Fitting a minibinder to a NifU family protein

A histidine sits at the end of a helix on our target, a NifU family protein from Actinomycetes, offering a ring that can both pack against carbon and form hydrogen bonds. It borders a largely nonpolar patch flanked by arginines.

The target sequence is: MSGQQIVLEELERALETIRPRLRGHAGDMTAEIAAPGVVAVTFEGACETCPAMAVTYAGLVRTELLAVAGVQTVKASQVHASGRSLNRIAKALGGRVVDVESPAPEAQRS

The starting binder, 63 residues long, is: SPPPGETPDEIIDAGLDQKDEKGALKMVKKFEKFAIKHGSPAQAKLGAEILEAAVLAAVKKKS

Predicted complex (target, then binder):
Amino acid sequence: MSGQQIVLEELERALETIRPRLRGHAGDMTAEIAAPGVVAVTFEGACETCPAMAVTYAGLVRTELLAVAGVQTVKASQVHASGRSLNRIAKALGGRVVDVESPAPEAQRS
Amino acid sequence: SPPPGETPDEIIDAGLDQKDEKGALKMVKKFEKFAIKHGSPAQAKLGAEILEAAVLAAVKKKS
Repeated sequence: MSGQQIVLEELERALETIRPRLRGHAGDMTAEIAAPGVVAVTFEGACETCPAMAVTYAGLVRTELLAVAGVQTVKASQVHASGRSLNRIAKALGGRVVDVESPAPEAQRS
Repeated sequence: SPPPGETPDEIIDAGLDQKDEKGALKMVKKFEKFAIKHGSPAQAKLGAEILEAAVLAAVKKKS
């Protein structure tokens, strides 16, 4: 139960959903497994104050990646919106959210 | 109506707080203008499309 690894086939499918929409809008991204249960995202053409990146991250990229089995959280150092605003976007679209204070259930469940 | 000079978080929250579609879409347009100013128009369009879906869904849940 605890310690499920990220299912790579699901991760690849999520990227096949995400990347064409980004490329259709002059962007792209890469993803890597940064730690157990953690996916790190790097956006192409990042701007330091780009609010579109924040919305796209919360509503498309993070939402799709959080649906992958084994993914507990997603991080993107390029995104500077508050966790609350990101979670509101995701929740409105029916996606999972990341707790800003991060009660790490895997650490407590194992 | 959102005050001028709001941060991205404040524009997003103001859009999600709207109670009708007209107000929500007005905030999406404000968001898109801000995003164009700070990034590419193409990426701003995608962000605006996603925000639009979110704010309209939020309005629907309130009605």

Every structure here is computed, and every outcome comes from comparing predicted interfaces rather than from measurement.

At the start, the binder's third helix lays Leu46 against that histidine, His25, and Ile50 against the target's Val55 and Thr56. The second helix covers target Pro51 with Phe31 and Phe34, while the first pairs Asp13 and Asp17 with target Arg88. Each step edits the parent sequence, meaning the best binder so far.

Step 1 changes Phe31 to Ile and Glu49 to Lys, and is predicted to weaken binding. The phenylalanine spans target Pro51, Ala52 and Val55, whereas the smaller isoleucine reaches only Pro51. In the third helix, Glu49 just grazes target Arg21 and His25, and lysine finds no steady partner. Reduced nonpolar coverage is a plausible cause, though the charge reversal may contribute.

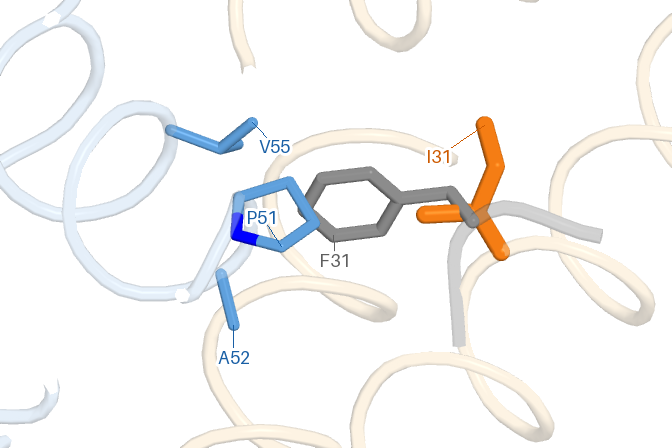
Phe31 to Ile beside target Pro51, Ala52 and Val55, with the old side chain gray, the new one orange and target residues blue. Each close-up shows one of several predicted models, with close polar atoms joined by dashes; the discussion ignores those that don't recur across predictions.

In step 2, Ala42 to Leu and Ile50 to Asn together weaken predicted binding. Leucine keeps the contact with target His25 and adds Ala26. However, Ile50 rests on target Val55, Thr56, Gly59 and Leu60, and asparagine retains only Gly59. A polar amide probably suits this greasy surface poorly, even with a new hydrogen bond from the backbone of binder Gly47 to target Thr56.

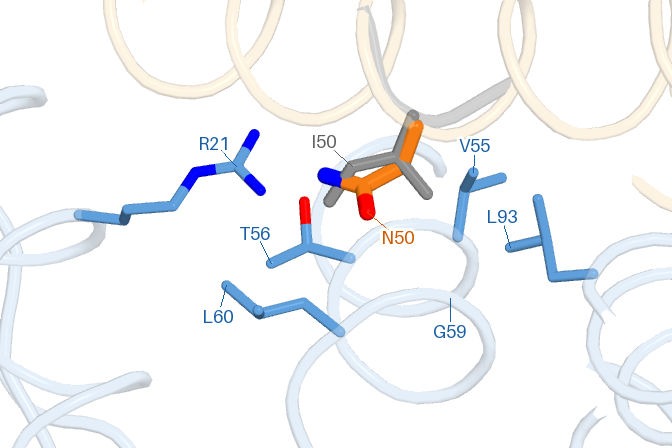
Ile50 to Asn, with target Val55, Thr56, Gly59 and Leu60.

Step 3 pairs His38 to Tyr with Leu46 to Lys, and binding is expected to weaken. Position 38, in the second helix, only skims the target with either ring. Leu46 nestles among target Arg21, Leu22, His25 and Thr56, but lysine makes only glancing contacts, perhaps because its charge is unwelcome beside an arginine. Binder Gln43 also loses its hydrogen bonds to the target backbone at His25 and Ala26.

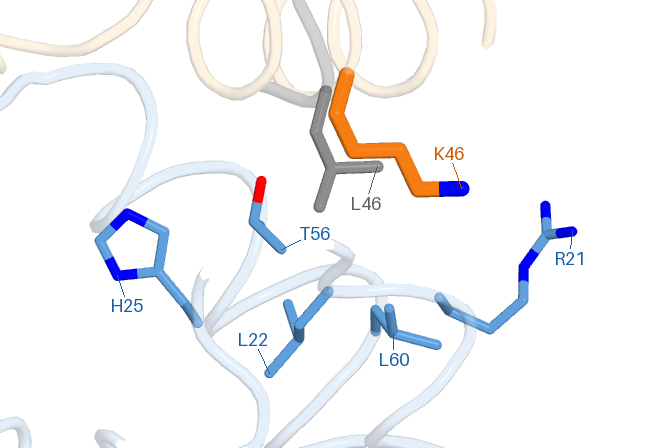
Leu46 to Lys among target Arg21, Leu22, His25 and Thr56.

Step 4, Ala14 to Asn with Ala53 to Lys, leaves predicted binding about the same. Position 14 has no steady target contact before or after. Lys53 trades a faint touch on target Leu93 for a place near the like charge of Arg21, at no evident net cost. The hydrogen bond from binder Asp13 to target Ser85 disappears too, suggesting that it is dispensable. The parent sequence stays.

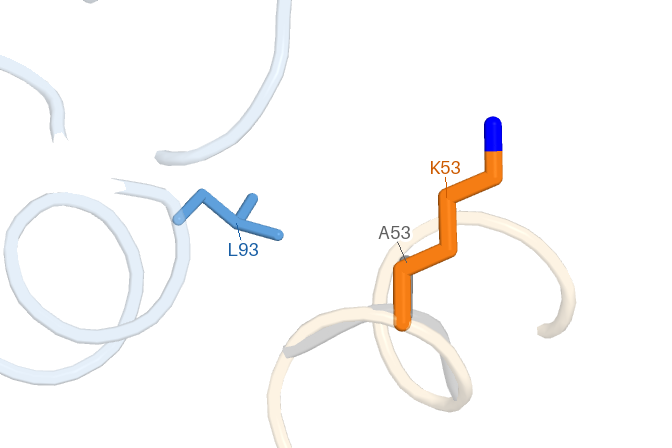
Ala53 to Lys, shown with target Leu93.

Ala42 to Gly and Glu49 to Lys make up step 5, with little effect on modelled binding, and neither is kept. Glycine gives up most of the contact with target His25, lysine merely brushes that ring, and binder Gln43 gains a hydrogen bond to the backbone of target Glu44. Since Lys49 is tolerated here, Phe31 to Ile becomes the likelier culprit in step 1.

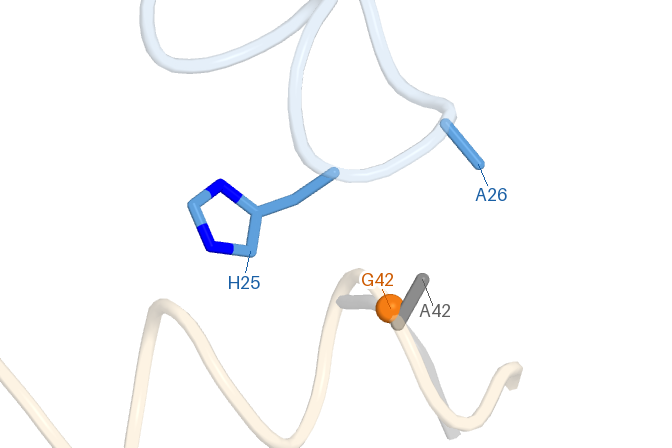
Ala42 to Gly next to target His25 and Ala26.

Step 6 tries Lys45 to Gln and Ala53 to Val, and predicted binding holds level. Glutamine leans on target His25 as lysine does, so that contact seems not to need a charge. Valine sits more fully against target Leu93 than alanine, but the pair brings no clear benefit and is set aside.

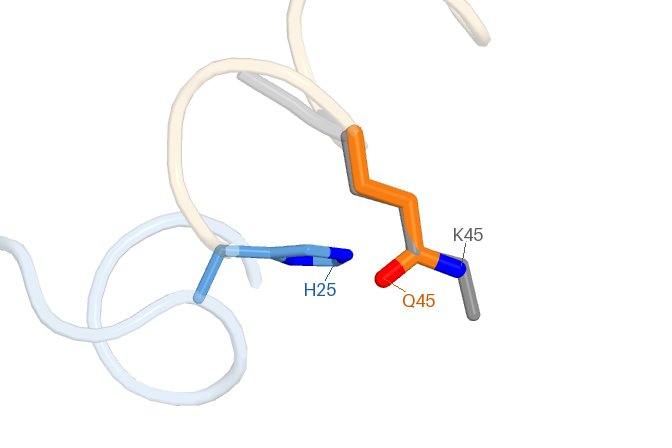
Lys45 to Gln beside target His25.

With Lys45 to Pro and Ala54 to Glu, step 7 is predicted to weaken binding sharply. Proline still meets target His25, but it lacks the backbone hydrogen a helix uses, and nearby binder Ala42 loses its hold on that ring. Where Ala54 rests on target Leu93, glutamate also reaches Ile89 and Ala92 and hydrogen bonds to the Leu93 backbone. Those added contacts put a charge in nonpolar surroundings, so either edit could be responsible.

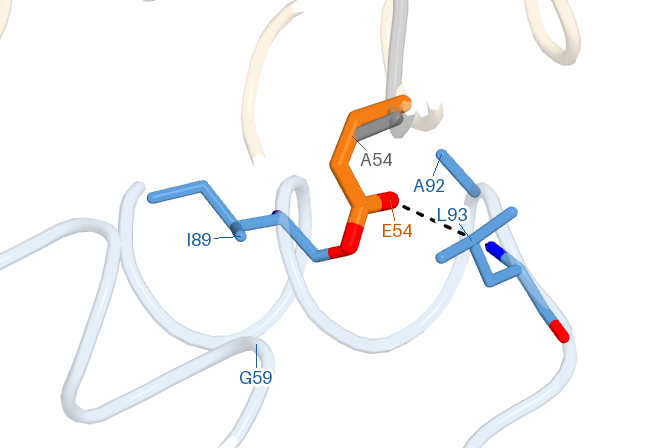
Ala54 to Glu among target Gly59, Ile89, Ala92 and Leu93.

Step 8 brings Asp9 to Glu and Lys26 to Arg, which are predicted to strengthen binding. In the first helix, Asp9 lies against target Ala81 and Ser82 and hydrogen bonds to the Ser82 backbone, while the longer glutamate only grazes Ser82 and Ser85. Position 26 has no steady target contact either way. The contacts do not explain the gain. Both edits enter the parent sequence.

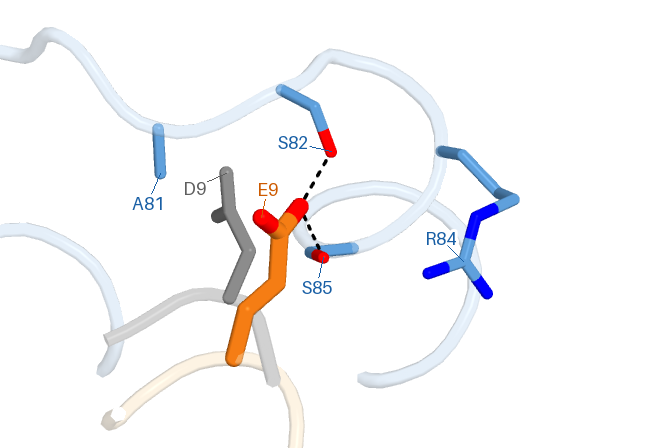
Asp9 to Glu near target Ala81, Ser82, Arg84 and Ser85.

Step 9 applies Ile50 to Gln and Lys61 to Glu to this new parent sequence, and computed binding weakens. Glutamine only skims the patch around target Val55 and Leu60 that isoleucine fills, echoing the polar substitution in step 2. Near the binder's end, Glu61 drops the hydrogen bond that lysine donates to the backbone of target Lys91. Both losses may matter.

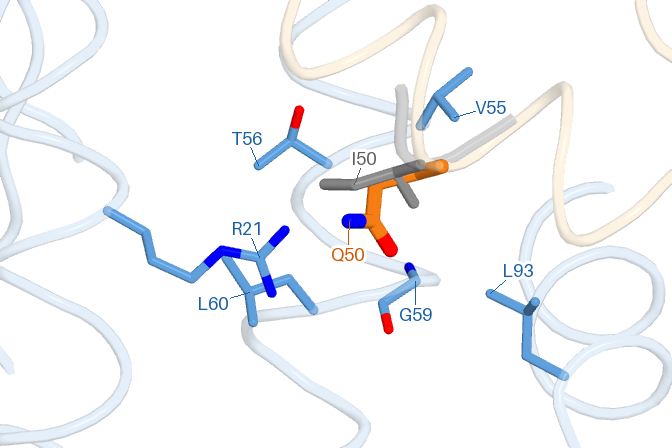
Ile50 to Gln, with target Val55, Thr56, Gly59 and Leu60.

Leu16 to Val and Lys61 to Arg, in step 10, are expected to weaken binding. Valine still touches target Arg88, though it is shorter than leucine and less at home in a helix. Arginine preserves the positive charge but not the hydrogen bond to target Lys91. Even conservative edits can alter reach and geometry, and either might account for this result.

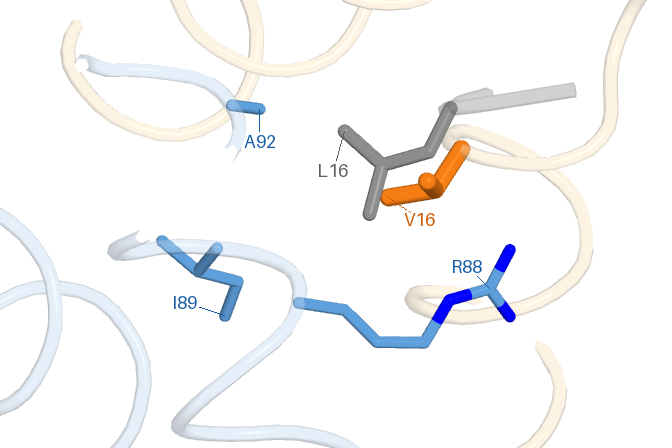
Leu16 to Val beside target Arg88, Ile89 and Ala92.

Step 11 changes Ile12 to Leu and Ala57 to Gln, and predicted binding hardly moves. Ile12 bridges target Val55 and Ile89, while leucine keeps only Ile89. Position 57 stays in faint contact with target Ala92. Position 12 seems to accept a differently shaped nonpolar side chain, but the parent sequence is unchanged.

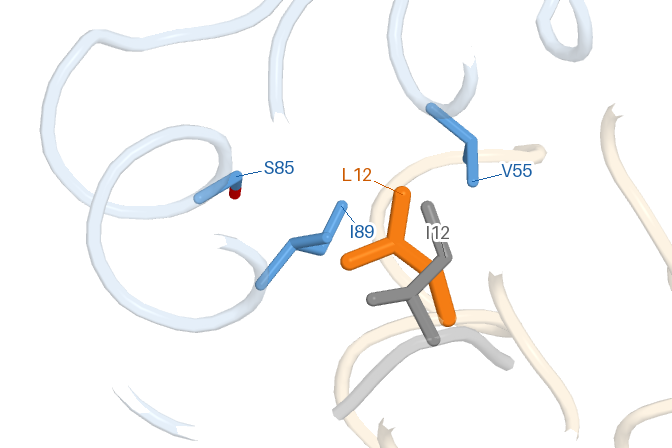
Ile12 to Leu, with target Val55, Ser85 and Ile89.

In step 12, Asp17 to Ser and Leu46 to Ile greatly weaken modelled binding. Serine cannot keep the salt bridge to target Arg88. Isoleucine, which branches closer to the backbone than leucine, contacts target Leu22 and Arg23 but lets go of Arg21, His25 and Thr56. A salt bridge that the current parent sequence makes from Glu49 to target Arg21 also vanishes. With both ends of the interface disturbed, neither edit can be singled out.

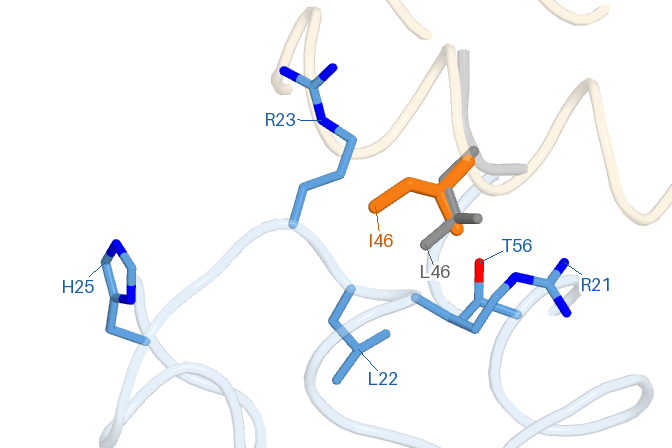
Leu46 to Ile among target Arg21, Leu22, Arg23, His25 and Thr56.

Step 13 combines Leu46 to Asn with Leu51 to Ile, and binding is predicted to be far weaker. The binder can no longer be placed reliably on the target, so there are no new contacts to interpret. In the parent sequence, Leu51 only brushes target Val55, while Leu46 fills the niche beside target His25. That makes the polar replacement at 46 the stronger suspect, without clearing the other edit.

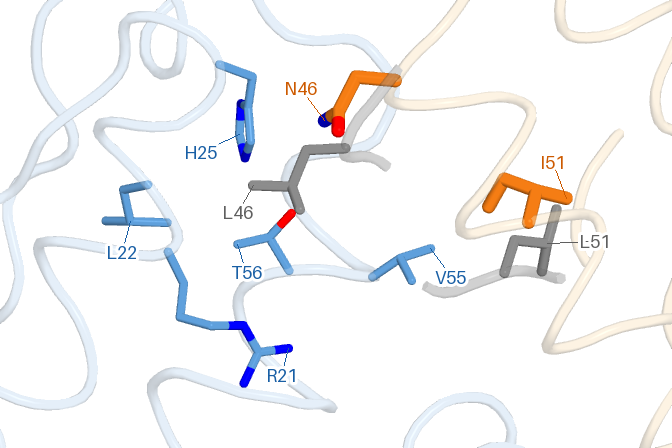
Leu46 to Asn and Leu51 to Ile, with target Arg21, Leu22, His25, Val55 and Thr56.

Leu16 to Phe and Phe31 to Tyr follow in step 14, and predicted binding falls steeply. Phe16 extends beyond target Arg88 to Ile89 and Ala92. Tyr31 keeps the old ring's contacts and adds hydrogen bonds to the backbone of target Pro51 and Ala52. Yet the binder's third helix loses its links from Glu49 to target Arg21, Ile50 to target Leu60 and Lys61 to target Lys91. The extra bulk may shift the binder, buying local contacts at the expense of overall fit.

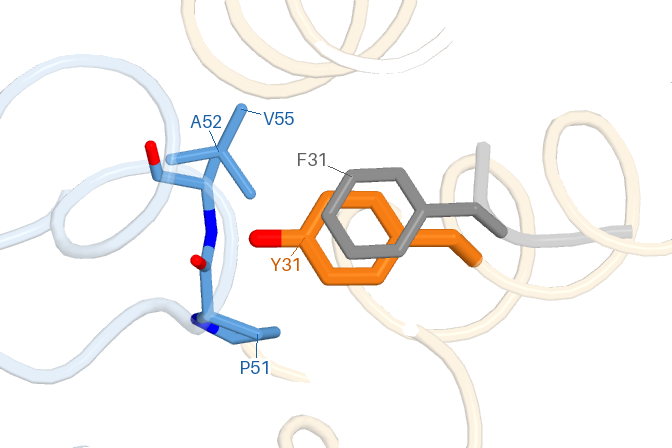
Phe31 to Tyr beside target Pro51, Ala52 and Val55.

Step 15 pairs Asp13 to Asn with Phe34 to Tyr, and predicted binding strengthens. Asp13 forms salt bridges with target Arg84 and Arg88, whereas neutral asparagine hydrogen bonds to Ser85 and Arg88. Tyrosine keeps a ring on target Pro51, and binder Ala35 now settles against that proline too. Better polar geometry or a snugger second helix could explain the gain. Both edits join the parent sequence.

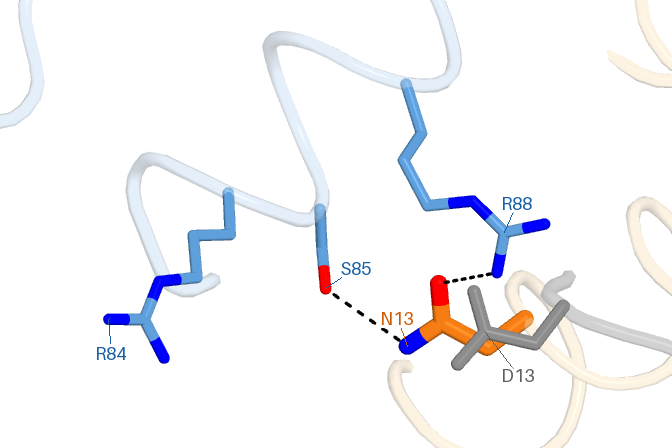
Asp13 to Asn near target Arg84, Ser85 and Arg88.

In step 16, Asp17 to Thr and Leu51 to His are predicted to weaken binding severely. No trustworthy arrangement of the complex emerges. Threonine lacks the charge that pairs Asp17 with target Arg88, and histidine puts a polar ring where leucine lightly touches target Val55 and may support the binder's own fold. Either explanation is tentative, and the edits are dropped.

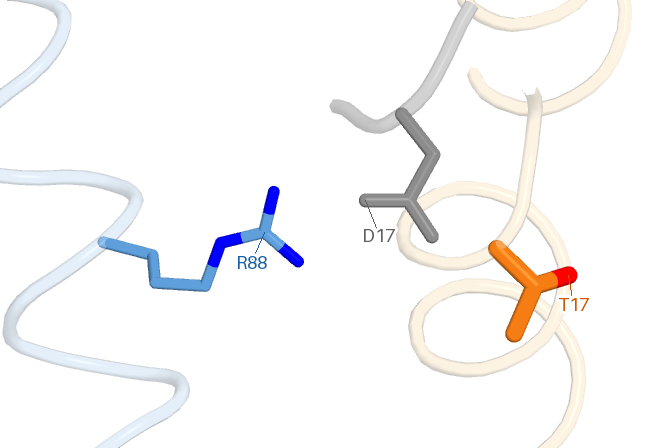
Asp17 to Thr, laid onto the pose of the parent sequence, with target Arg88.

The best design overall comes from step 15. It carries Asp9 to Glu, Asp13 to Asn, Lys26 to Arg and Phe34 to Tyr, and is predicted to bind more strongly than the start, with a confidently modelled interface. In this complex, binder Glu9 sits against target Ala81 and hydrogen bonds to Ser82 and Ser85.

Its sequence is: SPPPGETPEEIINAGLDQKDEKGALRMVKKFEKYAIKHGSPAQAKLGAEILEAAVLAAVKKKS

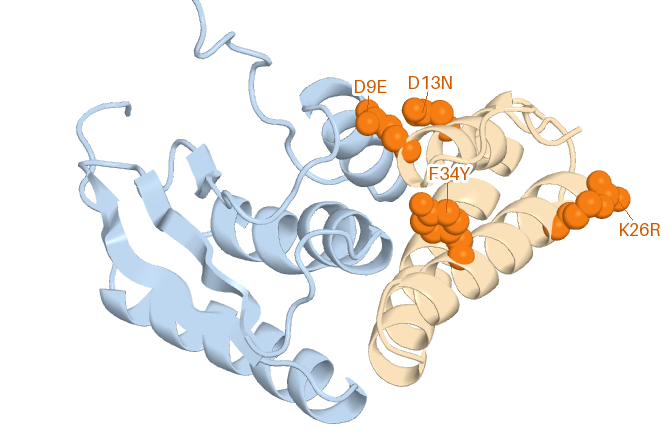
The whole final complex, with the target pale blue, the binder pale orange and side chains that differ from the start as orange spheres.

Against this target, the predictions favor a closely fitted nonpolar center. That means binder Leu46 beside target Leu22 and His25, Ile50 across target Val55 and Leu60, Phe31 and an aromatic ring at 34 over target Pro51, and an aliphatic side chain at 12 against target Ile89. Around this center they favor polar partners: Glu9 and Asn13 near the target's serines, Asp17 for its Arg88, and Lys61 for its Lys91 backbone. Binder positions 14, 42, 49, 53 and 57 appear more forgiving.

Because the edits come in pairs, the warnings are inferences. The predictions argue against polar side chains at binder positions 46, 50 and 51, proline at 45, a charge at 54, removing the charge at 17, and resizing Leu16 or Phe31. They favor side chains that match the shape and polarity of their spot over those that simply touch more of the target.